Nanobody variants against a bacterial DUF2846 domain-containing protein

The target is a bacterial DUF2846 domain-containing protein: MLKTLCKTAAVLSVALLYGCASSPSMEKMQTEVAQYSLPKAPVADKGLVYVVRPSNAGMMVRFNVFLDDKEANSEMGYNRGNQYIYFFVTPGQHVISSKAENWADTTVTVKAGEVVYLKQEVEVGVVMARNSLKVLNDVEGRYLVKDASLGTIAKESK

The starting nanobody, numbered sequentially along its chain, is: ELQLVESGGGLVQAGGSLTVSCAASGFTFSSYLVHWSRQAPGKERELVATINPSGSPIYADTVKGRFTISRDNAKNTLYLQMNSLKPEDTAMYYCARLGEDSLGRIYWGQGTQVTVSG

Backbone model:
């Protein structure tokens, strides 16, 4: 319903309508996730990483996620459109890599009991899809995970 | 057999408007994300706008508010309405399809030239 209203308004004035429809406010996201419990809860002695790929753009395209290096044994899973995966890590610094035409790499430092959220986005490449990987805050992360479905998990920990 | 054929490019004055079109054939057009990209002389190809099968668009920041992507699935045609054109919009405009395979392989059209003078 909210999406329909903004789309209708976008036909009338492109700049104003897309600004209206593009992002909910922090307060709205906080309200919507206030009672939301993550599908996998954090545990006291490990870090928990969620990687979420919001949006149905390139729905069947998949981006494989790697922990700490890019070897086959380090693949933790992959997301198609509007999916998430998760995995546990030892507390400390880790490199998370997302594979497409390019590699998108992000370094995170995760404390024991902490949840960190990363966002995968599809981008257009030359031969095939590209991707990017961005750290989210807790509210944004929970908001996007709530709206997505479970992707393909290869490993819950390495 | 898969084809994407752009048309409607041409010379236009700064501040003017132009619509480019892309006729698609050889695949189920309505099932694919399609997009416009552009390449100016001496520069890399850049994304202009995408539109998914359900009609939801995404725009590059440089064209937001000025360009409108749309699709007519009954005619297998992708459109780009360009308003408030600037000299920096001068480029070859390419229609493309993002594949629905695991890699998202991209098929490109041949392009149509848009030149903005003044």
């Amino acid at each position: 319903m909210l999406k329909t209203l903004c789309k209708t308004a976008a036909v009338l004035s492109v700049a104003l309508l897309y600004g209206c429809a593009s992002s909910p406010s922090m307060e709205k996201m906080q309200t919507e996730v206030a009672q939301y419990s993550l599908p996998k809860a954090p545990v006291a002695d490990k870090g928990l990483v969620y990687v979420v790929r919001p949006s149905n753009a390139g729905m069947m395209v998949r981006f494989n996620v790697f922990l700490d290096d890019k070897e086959a044994n380090s693949e933790m899973g992959y997301n198609r459109g509007n999916q998430y995966i998760y995995f546990f890590v030892t507390p400390g610094q880790h490199v998370i890599s997302s594979k497409a035409e390019n590699w998108a790499d992000t370094t995170v430092t995760v404390k024991a009991g902490e949840v960190v959220y990363l966002k995968q986005e599809v981008e257009v490449g030359v031969v095939m899809a590209r991707n990017s990987l961005k750290v989210l805050n807790d509210v944004e992360g929970r908001y996007l995970v709530k709206d997505a479905s479970l992707g393909t998990i290869a490993k819950e920990s390495k | 057999e898969l084809q994407l054929v752009e048309s409607g490019g041409g010379l236009v004055q700064a501040g003017g408007s132009l619509t480019v079109s892309c006729a698609a054939s050889g695949f189920t057009f309505s099932s694919y994300l399609v997009h416009w990209s552009r390449q100016a002389p001496g520069k890399e190809r850049e994304l202009v706008a995408t539109i998914n099968p359900s009609g939801s668009p995404i725009y590059a920041d440089t064209v937001k508010g000025r360009f409108t992507i749309s699709r007519d699935n009954a005619k297998n045609t992708l459109y780009l309405q360009m308003n408030s054109l600037k000299p920096e919009d001068t480029a070859m405009y390419y229609c493309a399809r993002l594949g629905e395979d695991s890699l998202g392989r991209i098929y490109w059209g041949q392009g149509t030239q848009v030149t903005v003078s003044g």

All structures and binding outcomes here are computed predictions, with no measurements behind them.

The first variant puts arginine in place of Leu103, in the binder's CDR3. The leucine lies against target Met128 and shares a backbone hydrogen bond with target Ala129. The predicted outcome is a loss of affinity, so the starting design remains the running best. The variant has no dependable pose, but a charged group is probably a poor partner for a nonpolar methionine.

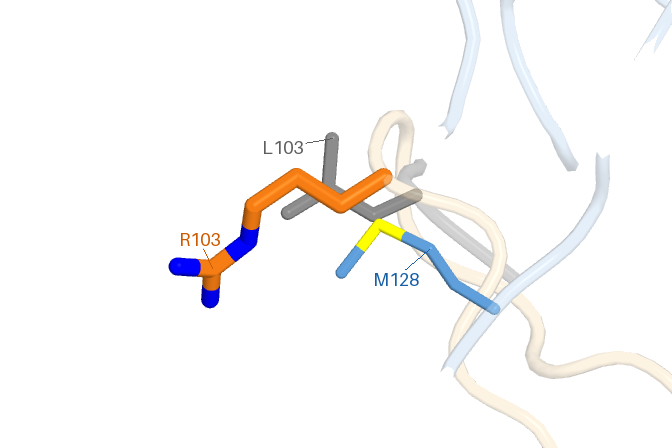
Arginine (orange) in place of binder Leu103 (gray), with target Met128 in blue. Only one of the repeated predictions is pictured each time, with dashes for its possible hydrogen bonds; a bond that most other predictions lack is treated as absent in the text.

Next comes threonine in place of Ser102, a CDR3 residue whose backbone hydrogen-bonds to that of target Arg62. This variant is predicted to be a weaker binder than the running best. Its contacts are uncertain. Threonine keeps the hydroxyl, so the cost may come from its extra methyl, which branches close to the paired backbone.

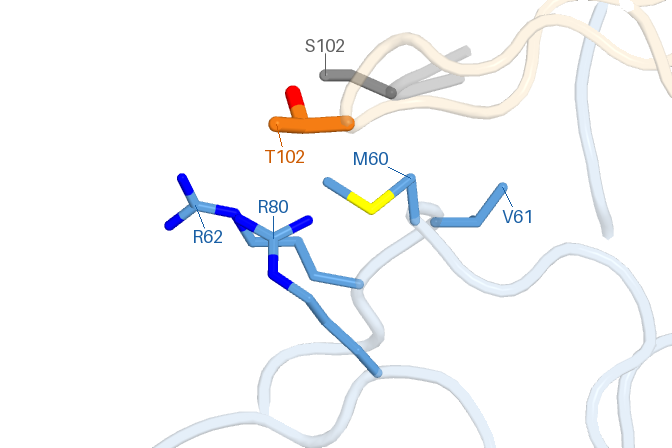
Threonine in place of binder Ser102, with target Met60, Val61, Arg62 and Arg80.

Also in CDR3, arginine goes in place of Glu100, which rests on target Gly58 and Met60 and hydrogen-bonds to the backbone of Met59 and Met60. Against the running best, arginine likely loses on predicted binding. No reliable complex emerges. A carboxylate can accept hydrogen bonds from backbone NH groups, and arginine, a donor, presumably cannot take over that job.

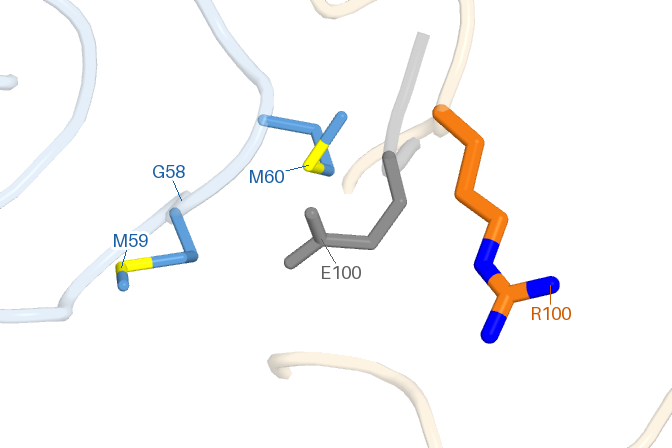
Arginine in place of binder Glu100, overlaid on the earlier design's pose, with target Gly58, Met59 and Met60.

Another variant has histidine in place of Ser102, the backbone partner of target Arg62. The prediction is essentially no change in affinity, and serine stays. Histidine keeps the backbone bond, leans on Arg62 and adds hydrogen bonds to target Arg62 and Arg80. There seems to be room for a larger side chain, though the contacts do not explain why the extra bonds bring no gain.

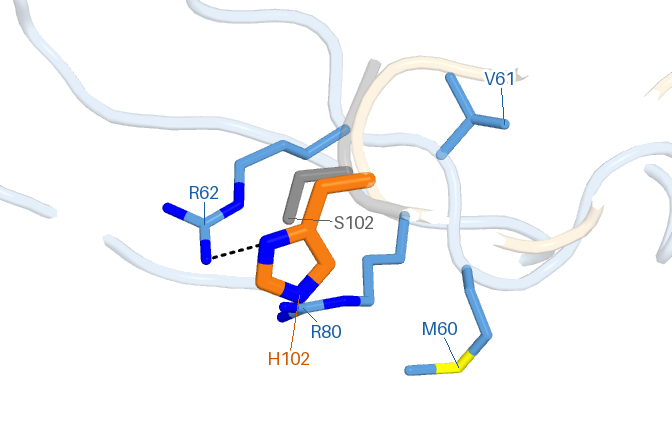
Histidine in place of binder Ser102, with target Met60, Val61, Arg62 and Arg80.

Arginine in place of Ser102 changes the same residue opposite target Arg62. This variant is expected to bind more weakly than the running best. It cannot be placed with confidence, but repulsion is a reasonable guess, since it brings a positive charge toward target Arg62 and Arg80.

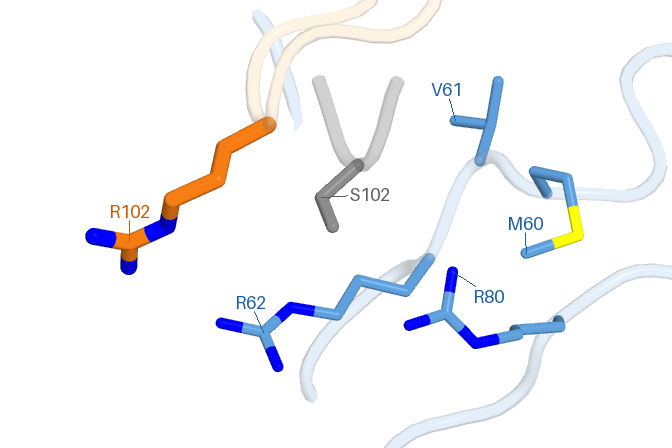
Arginine in place of binder Ser102, overlaid on the earlier design's pose, with target Met60, Val61, Arg62 and Arg80.

Further along CDR3, serine goes in place of Arg105, which only grazes target Val127 and Met128. Against the running best, serine is predicted to lose on binding. The binding mode becomes uncertain, and such light contacts explain little. Perhaps the arginine's aliphatic stem gives these nonpolar residues some cover that a short, polar serine cannot.

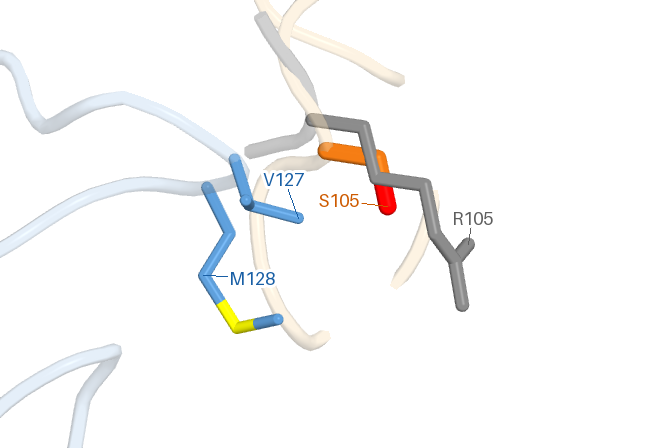
Serine in place of binder Arg105, with target Val127 and Met128.

In CDR2, aspartate goes in place of Asn52, which has no consistent contact with the target. The predicted outcome is a large gain of affinity, and this variant becomes the running best. Asp52 itself only brushes target Asn56 and Ala57, but binder Thr50 now sits against target Val124, and binder Pro53 against target Ala57. With little change in size, the carboxylate may work indirectly, settling CDR2 so that its neighbours meet the target.

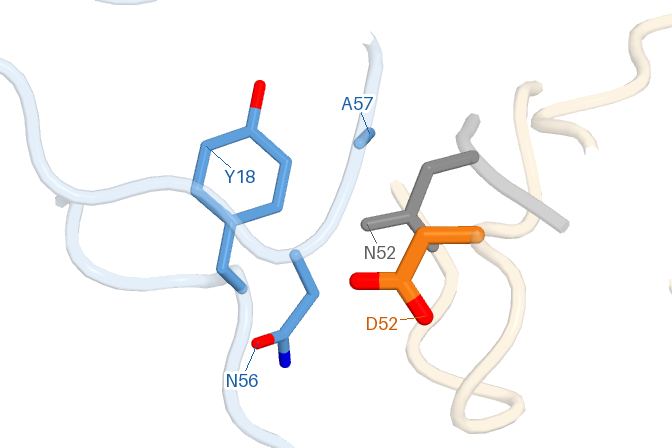
Aspartate in place of binder Asn52, with target Tyr18, Asn56 and Ala57.

With Asp52 carried forward, methionine goes in place of Ile106. This CDR3 isoleucine nestles against target Val126, Val127 and Met128 and pairs its backbone with Val127. The methionine variant is predicted to be a far weaker binder than the running best. It yields no trustworthy pose. Both residues are hydrophobic, so shape probably matters, with the compact, branched isoleucine fitting better than a flexible chain.

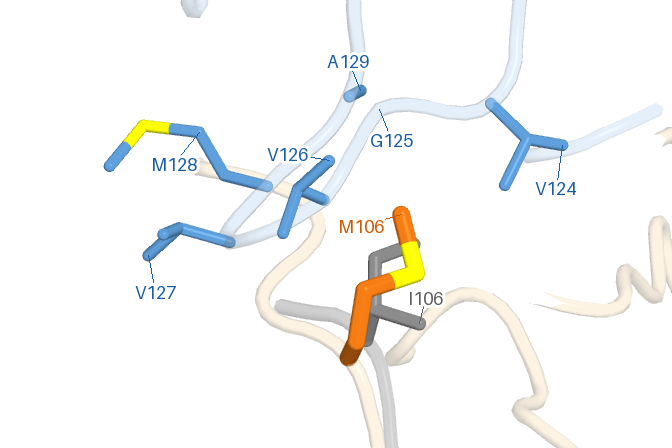
Methionine in place of binder Ile106, with target residues Val124 through Ala129.

Alanine in place of Asp52 alters the CDR2 residue that lightly touches target Asn56 and Ala57. Against the running best, alanine likely loses on computed binding, and aspartate is retained. Ala52 makes no lasting target contact. This suggests that the aspartate contributes something of its own, beyond the removal of the asparagine's amide.

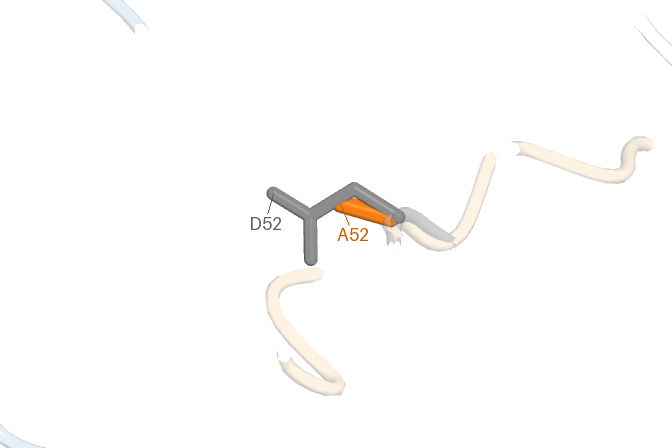
Alanine in place of binder Asp52, with the earlier binder overlaid on the new pose and no target residue near enough to draw.

Back in CDR3, tryptophan goes in place of Gly99, which makes only marginal contact with target Val61. The predicted result is a large loss of affinity. There is no secure pose to inspect. The indole may find no room here, or the loop may need a backbone conformation that glycine adopts most easily.

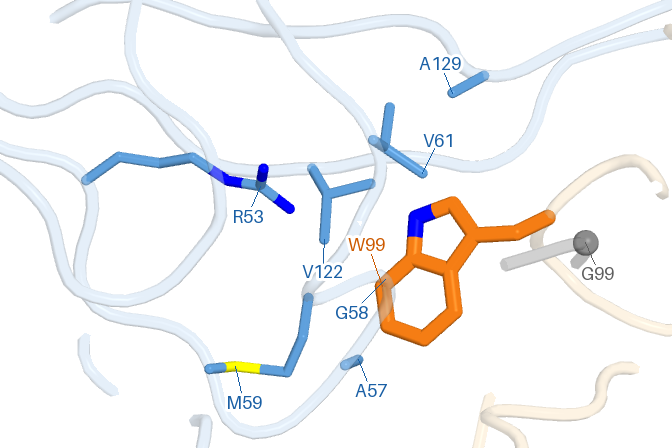
Tryptophan in place of binder Gly99, overlaid on the earlier design's pose, with target residues including Gly58, Val61, Val122 and Ala129.

Leucine in place of Asp101 changes a CDR3 residue that just skims target Met60 and Val61. This variant is modelled as a much weaker binder than the running best. Its position on the target is unresolved, and the aspartate's slight contacts do not account for the effect. The carboxylate might help hold the loop in shape.

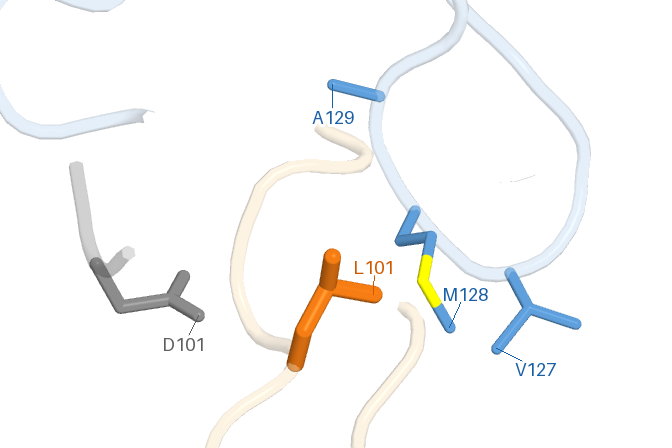
Leucine in place of binder Asp101, overlaid on the earlier design's pose, with target Val127, Met128 and Ala129.

The next mutation is tyrosine in place of Glu100. In the running best, this glutamate rests on target Gly58 and hydrogen-bonds to the backbone of Gly58, Met59 and Met60. Against that design, tyrosine is expected to lose heavily on binding. No clear pose results. Like arginine, a bulky phenol probably cannot reproduce the way a carboxylate engages several backbone groups at once.

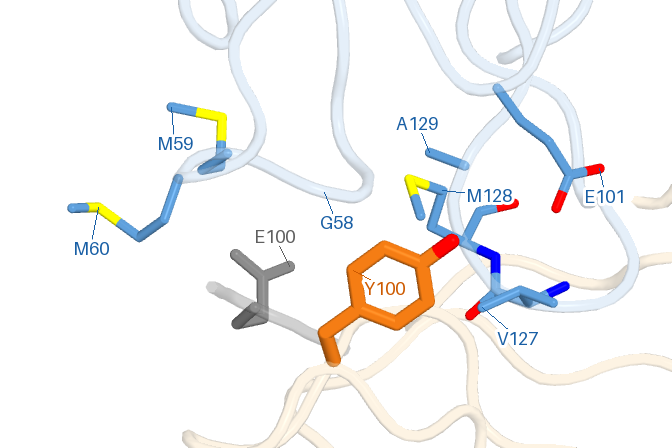
Tyrosine in place of binder Glu100, overlaid on the earlier design's pose, with target residues including Gly58, Met59 and Met60.

In CDR1, tyrosine goes in place of Leu33, which sits against target Ala57. The computed outcome is a large drop in affinity. The new contacts cannot be assigned, but the longer, rigid ring may crowd the target loop where leucine fits comfortably.

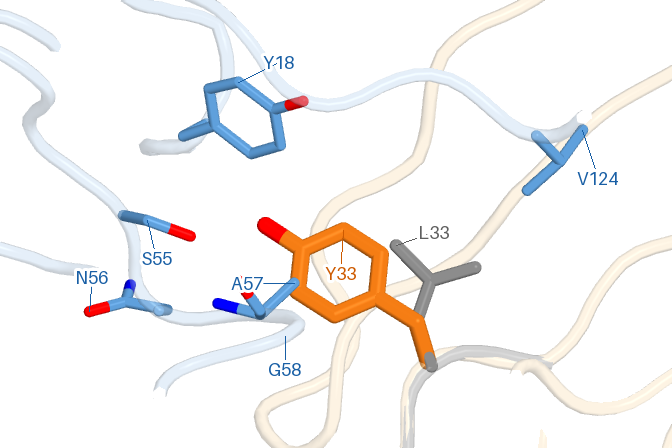
Tyrosine in place of binder Leu33, overlaid on the earlier design's pose, with target residues including Asn56, Ala57 and Gly58.

Glutamine in place of Gly104 adds a side chain where the CDR3 backbone hydrogen-bonds to that of target Ala129. The glutamine variant is predicted to bind far more weakly than the running best. It finds no convincing placement. Glycine probably lets the two backbones approach closely, and glutamine could push them apart or distort the loop.

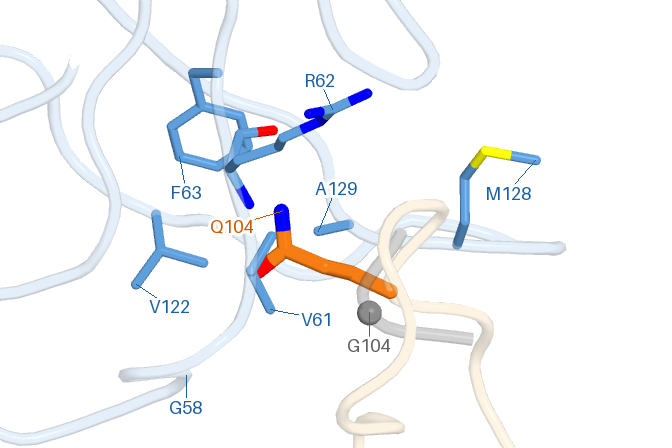
Glutamine in place of binder Gly104, overlaid on the earlier design's pose, with target residues including Val61, Phe63, Met128 and Ala129.

Now aspartate goes in place of Ser102, which in the running best pairs its backbone with target Arg62 and also hydrogen-bonds to target Arg80. Against that design, aspartate likely wins on predicted binding, and it joins Asp52 in the new running best. Asp102 keeps the backbone bond, lies against Arg62 and forms salt bridges with both arginines. Binder Asp101 gains a backbone hydrogen bond to target Val61, while binder Leu33 and Pro53 lose their packing against target Ala57. Charge complementarity is the likely reason for the gain, and it fits the series: histidine ties, threonine and arginine lose, and only the acid improves on serine.

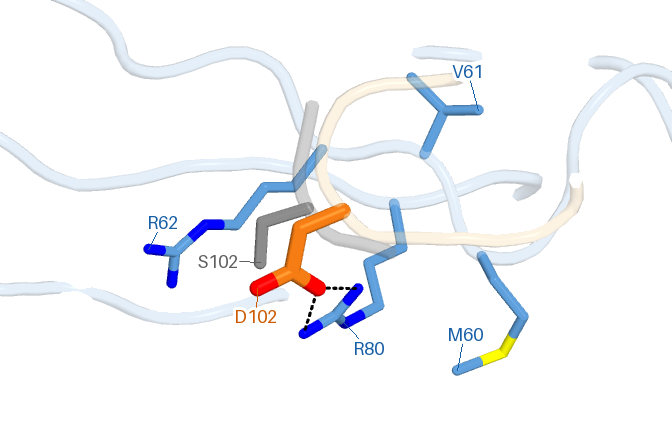
Aspartate in place of binder Ser102, with target Met60, Val61, Arg62 and Arg80.

On that background, leucine goes in place of Arg105, still in only glancing contact with target Val127 and Met128. The predicted outcome is a gain of affinity, and Leu105 is carried into the running best. Leucine touches the same two residues just as lightly, so the contacts do not explain the gain. Given the loss with serine, the position may favor aliphatic bulk, preferably without a positive charge.

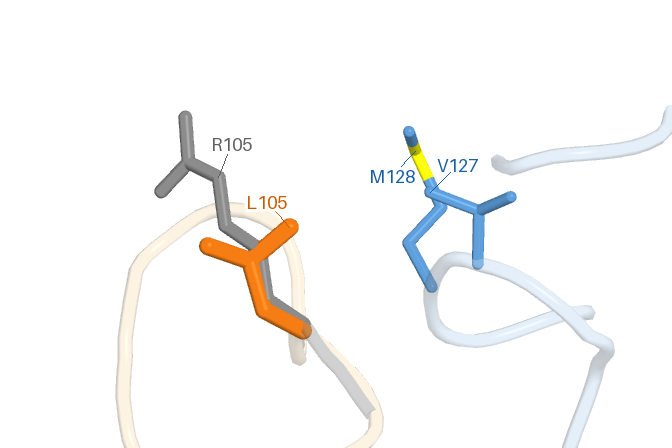
Leucine in place of binder Arg105, with target Val127 and Met128.

Valine in place of Asp101 changes a residue whose backbone now hydrogen-bonds to that of target Val61. The valine variant is expected to be a far weaker binder than the running best. Its pose is unreliable. Valine could in principle make the same backbone bond, so the aspartate side chain may be what supports the necessary loop geometry.

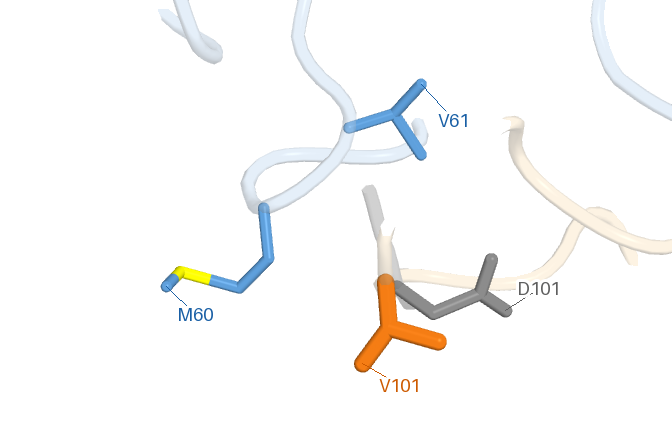
Valine in place of binder Asp101, with target Met60 and Val61.

Isoleucine in place of Asp101 alters the same backbone partner of target Val61. Against the running best, isoleucine is predicted to lose by a wide margin. Again the complex is poorly defined. Leucine, valine and isoleucine all fare badly here, which points more to the exchange of a small, charged group for a hydrophobic one than to any particular branching pattern.

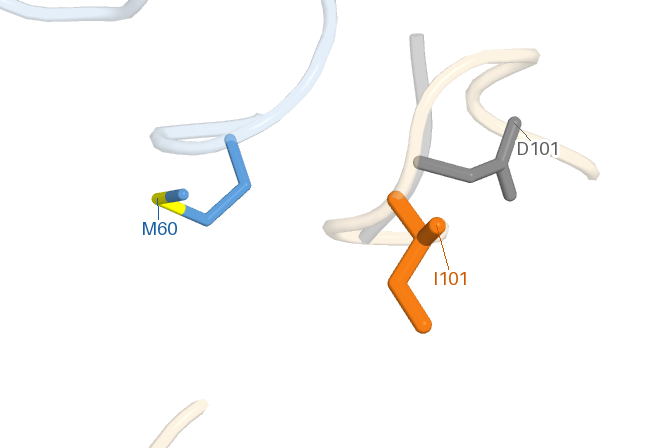
Isoleucine in place of binder Asp101, with target Met60.

The best design overall carries aspartate in place of Asn52, aspartate in place of Ser102 and leucine in place of Arg105. It is predicted to bind far better than the start, and its interface is modelled with confidence. In this model, binder Leu33 and Pro53 again contact target Ala57, and Asp102 keeps its salt bridge to target Arg80 while holding Arg62 through packing and the backbone bond.

Its sequence is: ELQLVESGGGLVQAGGSLTVSCAASGFTFSSYLVHWSRQAPGKERELVATIDPSGSPIYADTVKGRFTISRDNAKNTLYLQMNSLKPEDTAMYYCARLGEDDLGLIYWGQGTQVTVSG

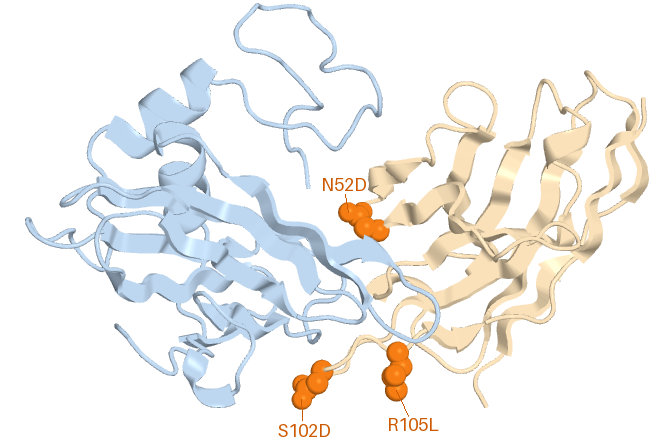
The whole final complex, with the target pale blue, the binder pale orange and the side chains of binder Asp52, Asp102 and Leu105 as orange spheres.

For this target, the predictions favor a binder whose CDR3 hydrogen-bonds to two stretches of target backbone, Gly58 to Arg62 and Val127 to Ala129. Along the first, they favor acidic binder residues: Glu100 to engage the backbone of target Gly58 through Met60, Asp101 opposite target Val61, and Asp102 beside target Arg62 and Arg80. Along the second, they favor aliphatic side chains around a glycine: Leu103 on target Met128, Gly104 paired with target Ala129, Leu105 in light contact, and Ile106 across target Val126 through Met128.

Outside CDR3, the predictions favor aspartate at binder position 52, probably for an indirect effect, and leucine at 33 against target Ala57. The modelled interface also has binder Pro53 on that alanine, binder His35, Leu47 and Thr50 around target Val124, binder Pro57 on target Tyr18 and binder Trp108 on target Val126, although no variant tests those positions.

In the binder, the predictions argue against arginine at 100, 102 or 103, tyrosine at 33 or 100, branched hydrophobic residues at 101, and large side chains in place of Gly99 or Gly104. They also disfavor trimming 52 to alanine or 105 to serine. Even mild-looking mutations, threonine at 102 and especially methionine at 106, are expected to cost affinity where the two backbones pair.